Biochemist: The target is the bacterial large ribosomal subunit protein bL21: MFAVVKIAGQQFRVQEGDTLYVPRLAANNGDKVEFNEVLLVSSDGKLSLGADVKSIVKAEVLSNLIQGDKVIAYKQKRRKGFRKKHGHRTHYTKIKIDAIA

The starting minibinder is: SEDEEVEEYDDLATAMEIEVDDLAAEKNITSPEYGSLLLQAMRKLRKLRRRVKKFKKKAKKKKNKARAAMIIGAIKSLLATLKKLLAKRAKAMQ

Predicted structure:
């Protein structure tokens, strides 16, 4: 059973027991969170979409402050160092999917 | 509003694209016929999502109600087609 859920403006395809990194949430480690923006549910070849979806995704916050790697623009076929950029760090929240109900 | 409805259907189109892409990565499509139709529908859906991006970039009152309705209708039709194709594929795999 899979669901596509919108979390922090991004869509993720998840199933129970999955661990994933999402954009930073306003939550603490160990908090239970629920996501009601479930757009699609797929189970045994049956697919529910939009208004037909009544499921909620329940998750637990495992870690709320994970920084992504600094982005270095290395792709280069040009003559100058646009590739040398001030780096960015994106904060992520690690969550575990407890249930799709 | 038309902007909210376009966004709603763009979200559904994105969710369908994610589902189809993950299914294609995990499993072989059992029938070449259904696989080809699915790919055609997905290509049309991706083109339509690019049109949605252009529609959303128009910040002026140039967001035409008729254009929004055409985009929404096209997305609805493609989602219905994809849902049917996925159901037929699932049945064939039984």
């Amino acid at each position: 059973m899979f669901a596509v859920v919108k979390i922090a403006g991004q869509q993720f395809r998840v199933q129970e027991g999955d661990t994933l990194y999402v954009p930073r949430l306003a939550a603490n480690n160990g908090d239970k969170v629920e996501f009601n923006e479930v757009l699609l549910v797929s189970s045994d070849g049956k697919l529910s979409l939009g208004a037909d979806v009544k499921s909620i995704v329940k998750a637990e916050v495992l870690s709320n402050l994970i920084q992504g790697d600094k982005v270095i623009a290395y792709k280069q076929k040009r003559r100058k160092g646009f590739r040398k950029k001030h780096g960015h760090r994106t904060h992520y929240t690690k969550i575990k999917i407890d249930a799709i109900a | 509003s038309e902007d909210e409805e376009v966004e709603e259907y763009d979200d559904l189109a994105t969710a369908m694209e994610i589902e189809v892409d993950d299914l294609a990565a995990e499993k072989n499509i059992t029938s070449p016929e259904y696989g080809s139709l699915l790919l055609q529908a997905m290509r049309k859906l991706r083109k339509l999502r690019r049109r949605v991006k252009k529609f959303k970039k128009k910040a002026k009152k140039k967001k035409n109600k008729a254009r929004a309705a055409m985009i929404i209708g096209a997305i609805k039709s493609l989602l219905a087609t994809l849902k049917k194709l996925l159901a037929k594929r699932a049945k064939a795999m039984q």

Structural biologist: All structures and outcomes here are computed predictions, and none is confirmed by experiment.

Biochemist: What does the first step, Asp22→Glu in the binder's helix 1, do?

Structural biologist: It ranks far worse than the start, which remains the current lead. Asp22 forms a salt bridge with target Arg13, whereas the variant cannot be placed reliably on the target. Glutamate keeps the charge, so its extra length may be the problem.

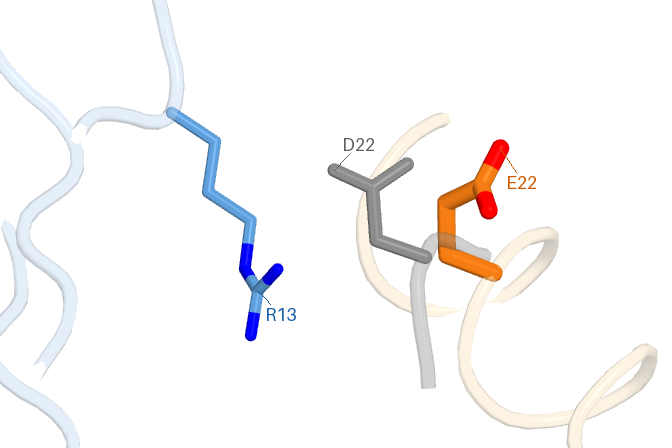
Asp22→Glu is overlaid on the earlier pose near target Arg13, with the old side chain gray, the new one orange and target residues blue. Dashes in these pictures mark polar contacts in a single prediction; the text goes by what most predictions agree on, which may be fewer bonds.

Biochemist: And Asp22→Glu together with Lys83→Asp in helix 4?

Structural biologist: Predicted affinity is far lower than the lead's, and the binding position is uncertain. Lys83 touches target Leu47 and pairs with target Asp52, which an aspartate could repel. However, Asp22→Glu alone already causes a large drop.

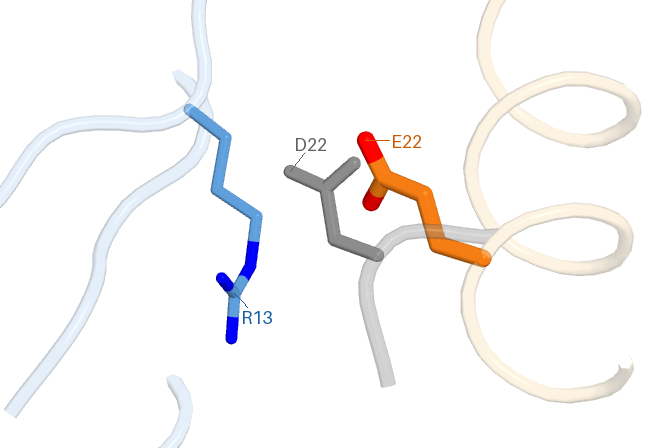
Asp22→Glu is shown on the earlier pose beside target Arg13.

Biochemist: What about Thr14→Tyr with Ala15→Ser, both in helix 1?

Structural biologist: That is a far poorer predicted binder, with no dependable placement. In the lead, Thr14 rests against target Gln11, while Ala15 nestles among target Val4, Leu39 and Leu40 and makes a backbone hydrogen bond to Gln11. A serine hydroxyl may suit that greasy patch poorly.

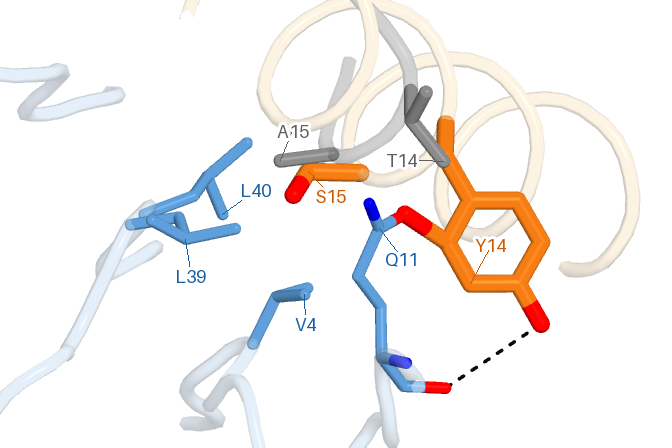
Thr14→Tyr and Ala15→Ser appear with target Val4, Gln11, Leu39 and Leu40.

Biochemist: How does Thr14→Tyr fare alone?

Structural biologist: It ranks worse than the lead. Tyrosine still meets target Gln11, but binder Asp11 loses target Leu39 as binder Glu19 gains target Phe2, so the bulky ring may nudge the helix. The drop is smaller than the pair's, suggesting that Ala15→Ser adds harm there.

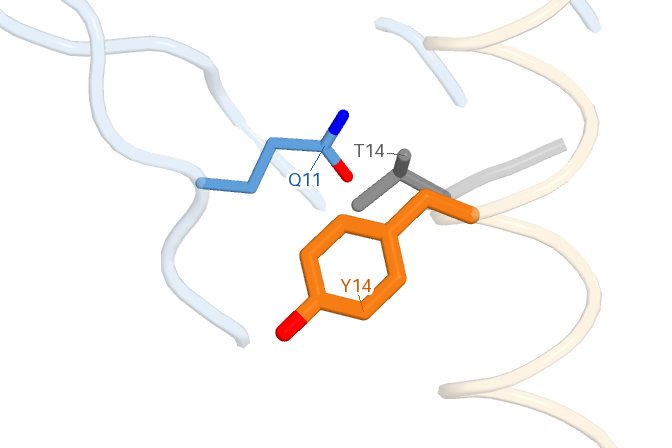
Thr14→Tyr is drawn with target Gln11.

Biochemist: What comes of Leu23→Phe in helix 1 plus Lys83→Gly?

Structural biologist: The pair is predicted to be very harmful, leaving no trustworthy arrangement. Leu23 has no consistent target contact in the lead. Glycine removes the side chain that reaches target Leu47 and Asp52 and may loosen helix 4, but neither mutation can be singled out.

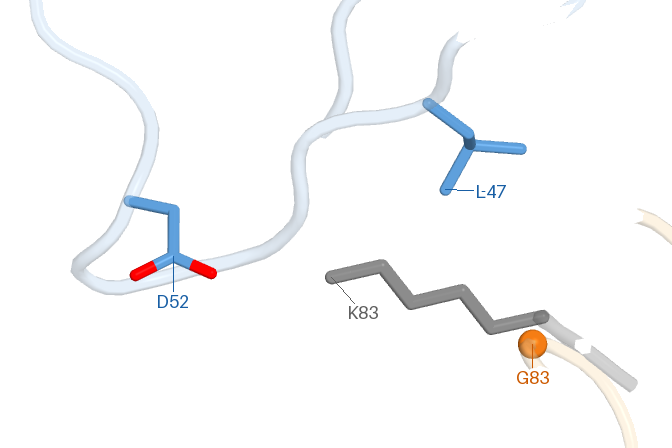
Lys83→Gly is overlaid on the earlier pose with target Leu47 and Asp52.

Biochemist: And Ile71→Asn, in a binder loop?

Structural biologist: It ranks far worse, and the complex becomes uncertain. Ile71 makes no lasting contact with the target, so the contacts don't explain this.

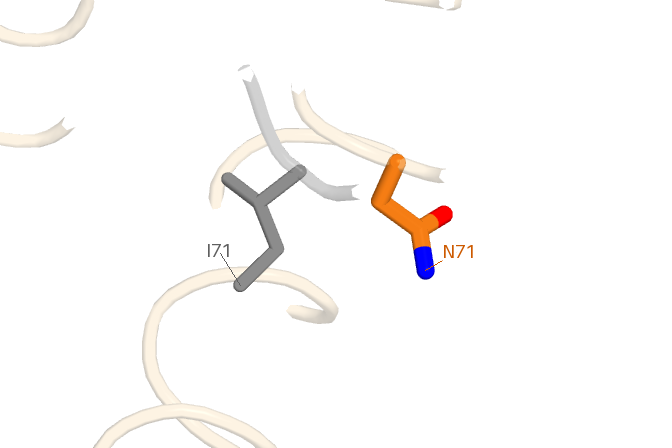
Ile71→Asn is shown with no target residue near enough to draw.

Biochemist: What happens with Glu19→Ser in helix 1?

Structural biologist: Predicted affinity is about the same, so the lead stays. Serine gives up a salt bridge to target Arg13 and a hydrogen bond to target Ser42, but keeps target Leu40 and adds Phe2. Binder Leu23 gains target Phe2 and Leu47, while binder Leu12 and Ile18 lose target Leu49 and Arg13, respectively. These trades may cancel, and the charge appears dispensable.

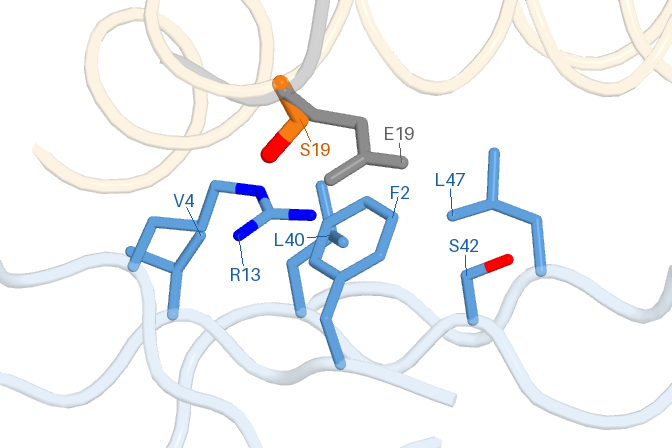
Glu19→Ser appears among target Phe2, Val4, Arg13, Leu40, Ser42 and Leu47.

Biochemist: How about Ala90→Glu in helix 4?

Structural biologist: It gives a much poorer predicted binder that finds no convincing position. Ala90 lies against Gly45 in a target loop. Glutamate may be too large there, or be repelled by the neighbouring target Asp44.

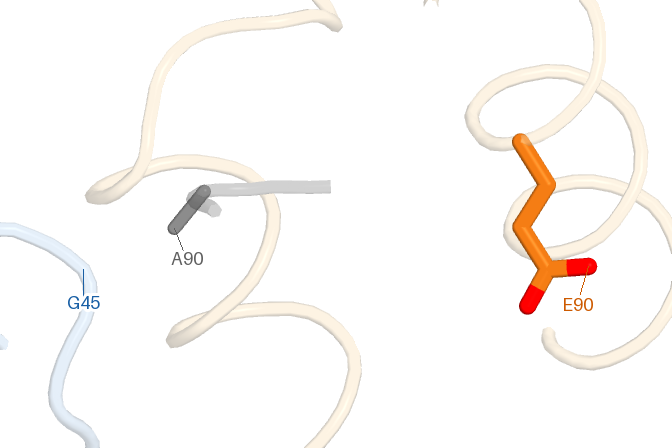
Ala90→Glu is laid onto the earlier pose beside target Gly45.

Biochemist: What does Arg67→Met in helix 3 do?

Structural biologist: It ranks better and becomes the current lead. Neither side chain steadily touches the target, so the effect seems indirect. Binder Glu7 gains a salt bridge to target Lys6, binder Met16 reaches target Leu49, and binder Glu19 meets target Leu47. Meanwhile, binder Leu12 loses target Leu39 and Gly50, and binder Ile18 loses target Gln11. Helix 1 may sit more favorably, though the contacts don't show why.

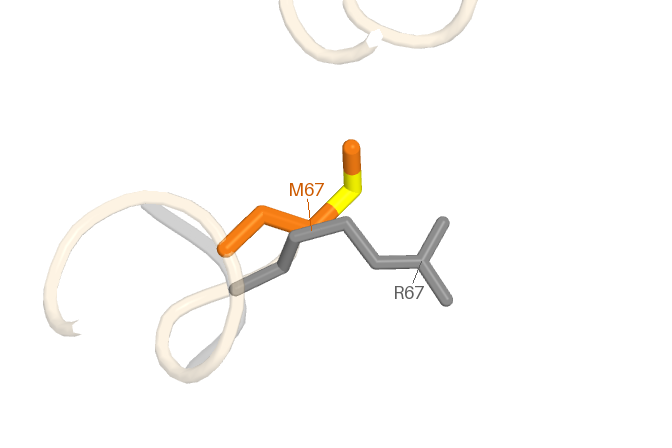
Arg67→Met is shown with the old binder laid onto the new pose and no target residue close enough to draw.

Biochemist: And Ala90→Lys on that background?

Structural biologist: Predicted affinity is much lower. Ala90 only grazes target Gly45 in this lead. Lysine reaches target Asp44 without forming a salt bridge, and binder Asp11 adds a hydrogen bond to target Gln11. Since both charges fare badly at position 90, size is the likelier difficulty.

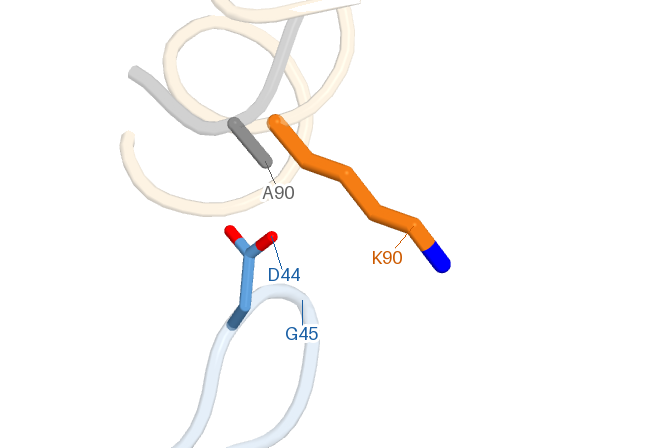
Ala90→Lys is drawn with target Asp44 and Gly45.

Biochemist: What follows from Ile18→Thr in helix 1?

Structural biologist: This step is predicted to be very harmful, with no reliable docking. Ile18 leans on Val4 and Arg13 in the target's strands. Threonine is smaller, more polar and less suited to a helix, so it probably covers that surface less well.

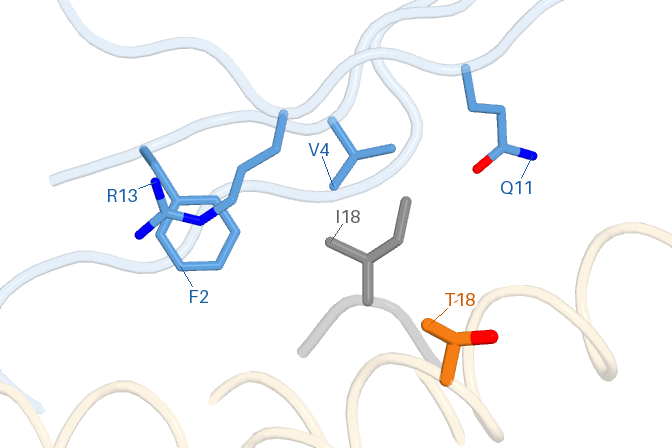
Ile18→Thr is overlaid on the earlier pose with target Phe2, Val4, Gln11 and Arg13.

Biochemist: What about Glu19→Met with Ile71→Asp?

Structural biologist: That is a better predicted binder, and both mutations join Met67 in the current lead. Glu19 hydrogen-bonds to target Ser42 and touches Leu47, whereas methionine spreads across target Phe2, Leu40, Ser42 and Leu47. Its flexible, nonpolar chain plausibly suits this largely hydrophobic patch.

The binder also shifts. Its helix 2 residues Glu33 and Leu37 reach target Gly45, while in helix 4, Leu79 leaves target Leu47 and Leu49, and Leu82 leaves Leu47. Position 71 has no regular target contact before or after, but neither mutation is tested alone, so the credit stays with the pair.

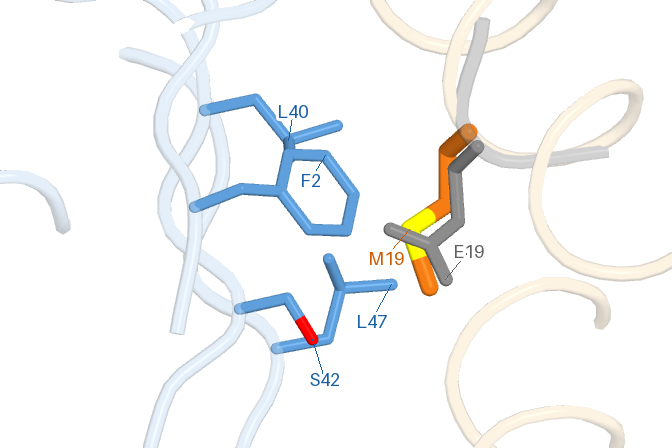
Glu19→Met appears with target Phe2, Leu40, Ser42 and Leu47.

Biochemist: How does Asp22→Glu do now, paired with Ala68→Leu in helix 3?

Structural biologist: It ranks far worse. Glu22 keeps the salt bridge to target Arg13 but loses aspartate's contact with target Phe2, and position 68 stays off the interface. The binder shifts, with Glu33 and Leu37 leaving target Gly45 and helix 4 returning to target Leu47 and Leu49. This fits a preference for the shorter acid, although Leu68 may contribute.

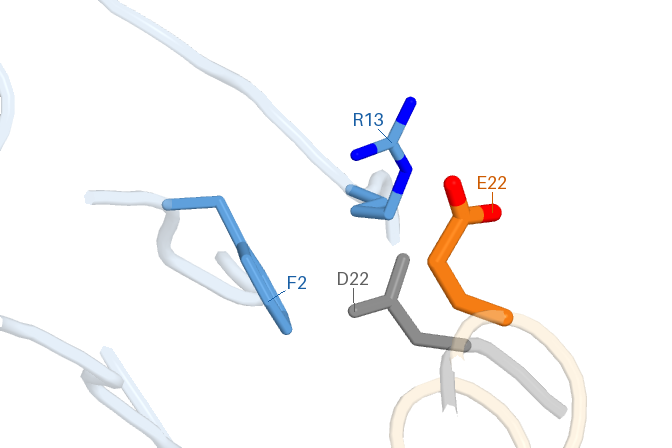
Asp22→Glu is drawn with target Phe2 and Arg13.

Biochemist: And Glu33→Asp in helix 2?

Structural biologist: It is predicted to be harmless, ranking about level, and the lead is unchanged. Aspartate still touches target Gly45 but loses the hydrogen bond to its backbone, while binder Leu37 gains target Lys46. That bond seems not to be essential.

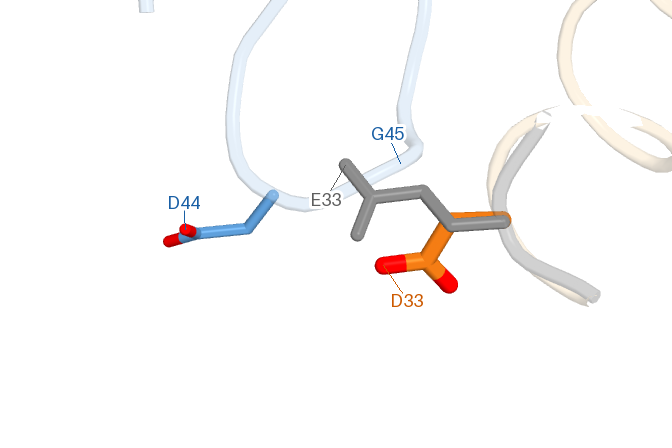
Glu33→Asp is shown beside target Asp44 and Gly45.

Biochemist: What does Asp11→Asn in helix 1 change?

Structural biologist: Predicted affinity hardly moves, so the lead keeps Asp11. A hydrogen bond replaces the salt bridge to target Lys6, while the contact with target Leu39 and the backbone hydrogen bond to target Gln11 persist. A neutral polar group apparently serves about as well.

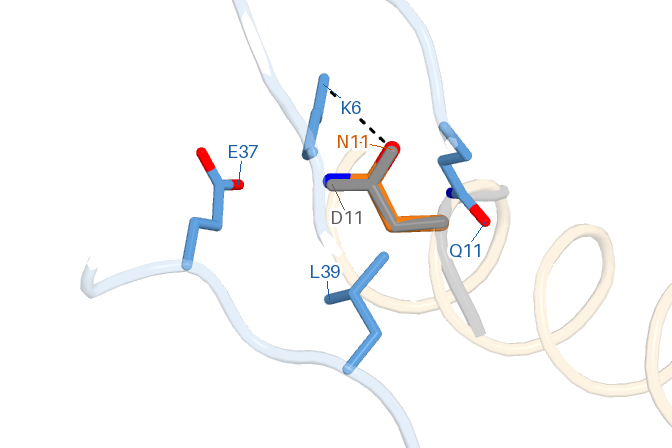
Asp11→Asn appears with target Lys6, Gln11, Glu37 and Leu39.

Biochemist: How about Glu7→Asp with Leu12→Gln, in the same helix?

Structural biologist: Together they rank far worse, and no clear binding mode emerges. In the lead, Glu7 forms a salt bridge with target Lys6, and Leu12 touches target Leu49. A shorter acid might not reach, and glutamine puts a polar group against a hydrophobic one. Either could be responsible.

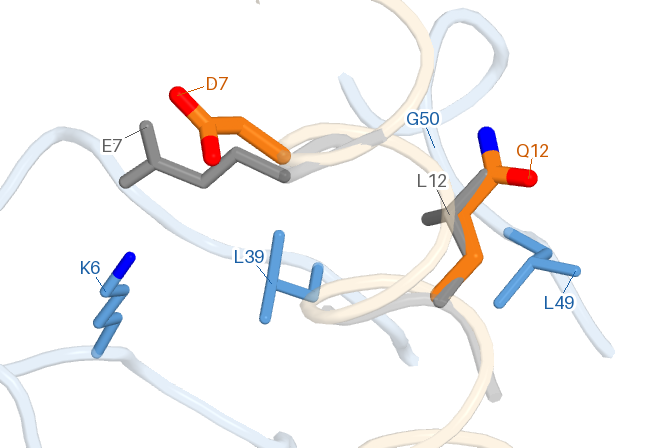
Glu7→Asp and Leu12→Gln are overlaid on the earlier pose with target Lys6, Leu39, Leu49 and Gly50.

Biochemist: And Met19→Asp?

Structural biologist: Predicted affinity is far lower, with no credible placement. Met19 covers target Phe2, Leu40, Ser42 and Leu47. Aspartate would probably hold its charge against that nonpolar surface, whereas the earlier serine is neutral and the longer glutamate can reach polar partners.

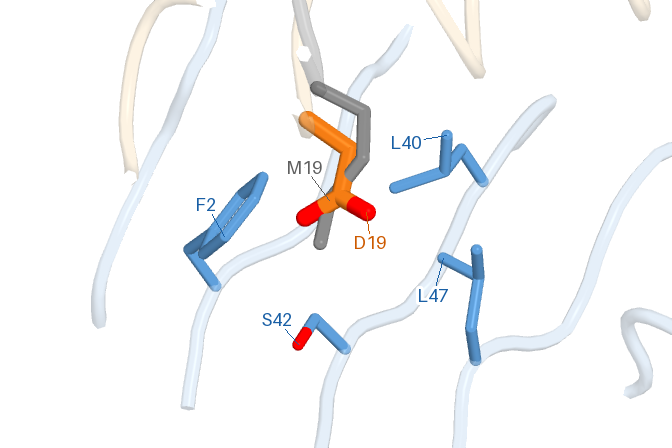
Met19→Asp is laid onto the earlier pose with target Phe2, Leu40, Ser42 and Leu47.

Biochemist: Which design ranks best overall?

Structural biologist: The one carrying Arg67→Met, Glu19→Met and Ile71→Asp. It ranks far better than the start, and its predicted interface is confident. Its sequence is: SEDEEVEEYDDLATAMEIMVDDLAAEKNITSPEYGSLLLQAMRKLRKLRRRVKKFKKKAKKKKNKAMAAMDIGAIKSLLATLKKLLAKRAKAMQ

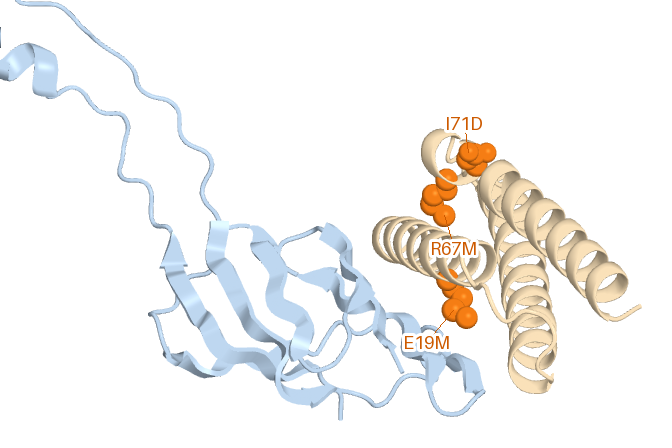
The whole final complex shows the target in pale blue and the binder in pale orange, with side chains that differ from the start as orange spheres.

Biochemist: So what does this target want from a binder?

Structural biologist: The predictions favor a helix laying a nonpolar face across the target's strands. On the binder, that means a small Ala15 against target Val4, Leu39 and Leu40, Ile18 against target Val4 and Arg13, and Met19 over target Phe2, Leu40 and Leu47. Binder Leu12 and Met16 cover target Leu49.

Polar residues flank this face. Binder Glu7 and Asp11 meet target Lys6, with asparagine tolerated at 11, and the short Asp22 pairs with target Arg13. From helix 2, either acid at 33 joins Leu37 at target Gly45, Gln40 hydrogen-bonds to the target backbone at Gly45 and Leu47, and Lys44 pairs with target Asp52.

The predictions disfavor glutamate at binder position 22, aspartate at 19, threonine at 18, tyrosine at 14, long charged side chains at 90 and probably serine at 15. Positions 67 and 71 show that mutations away from the interface can also change predicted affinity.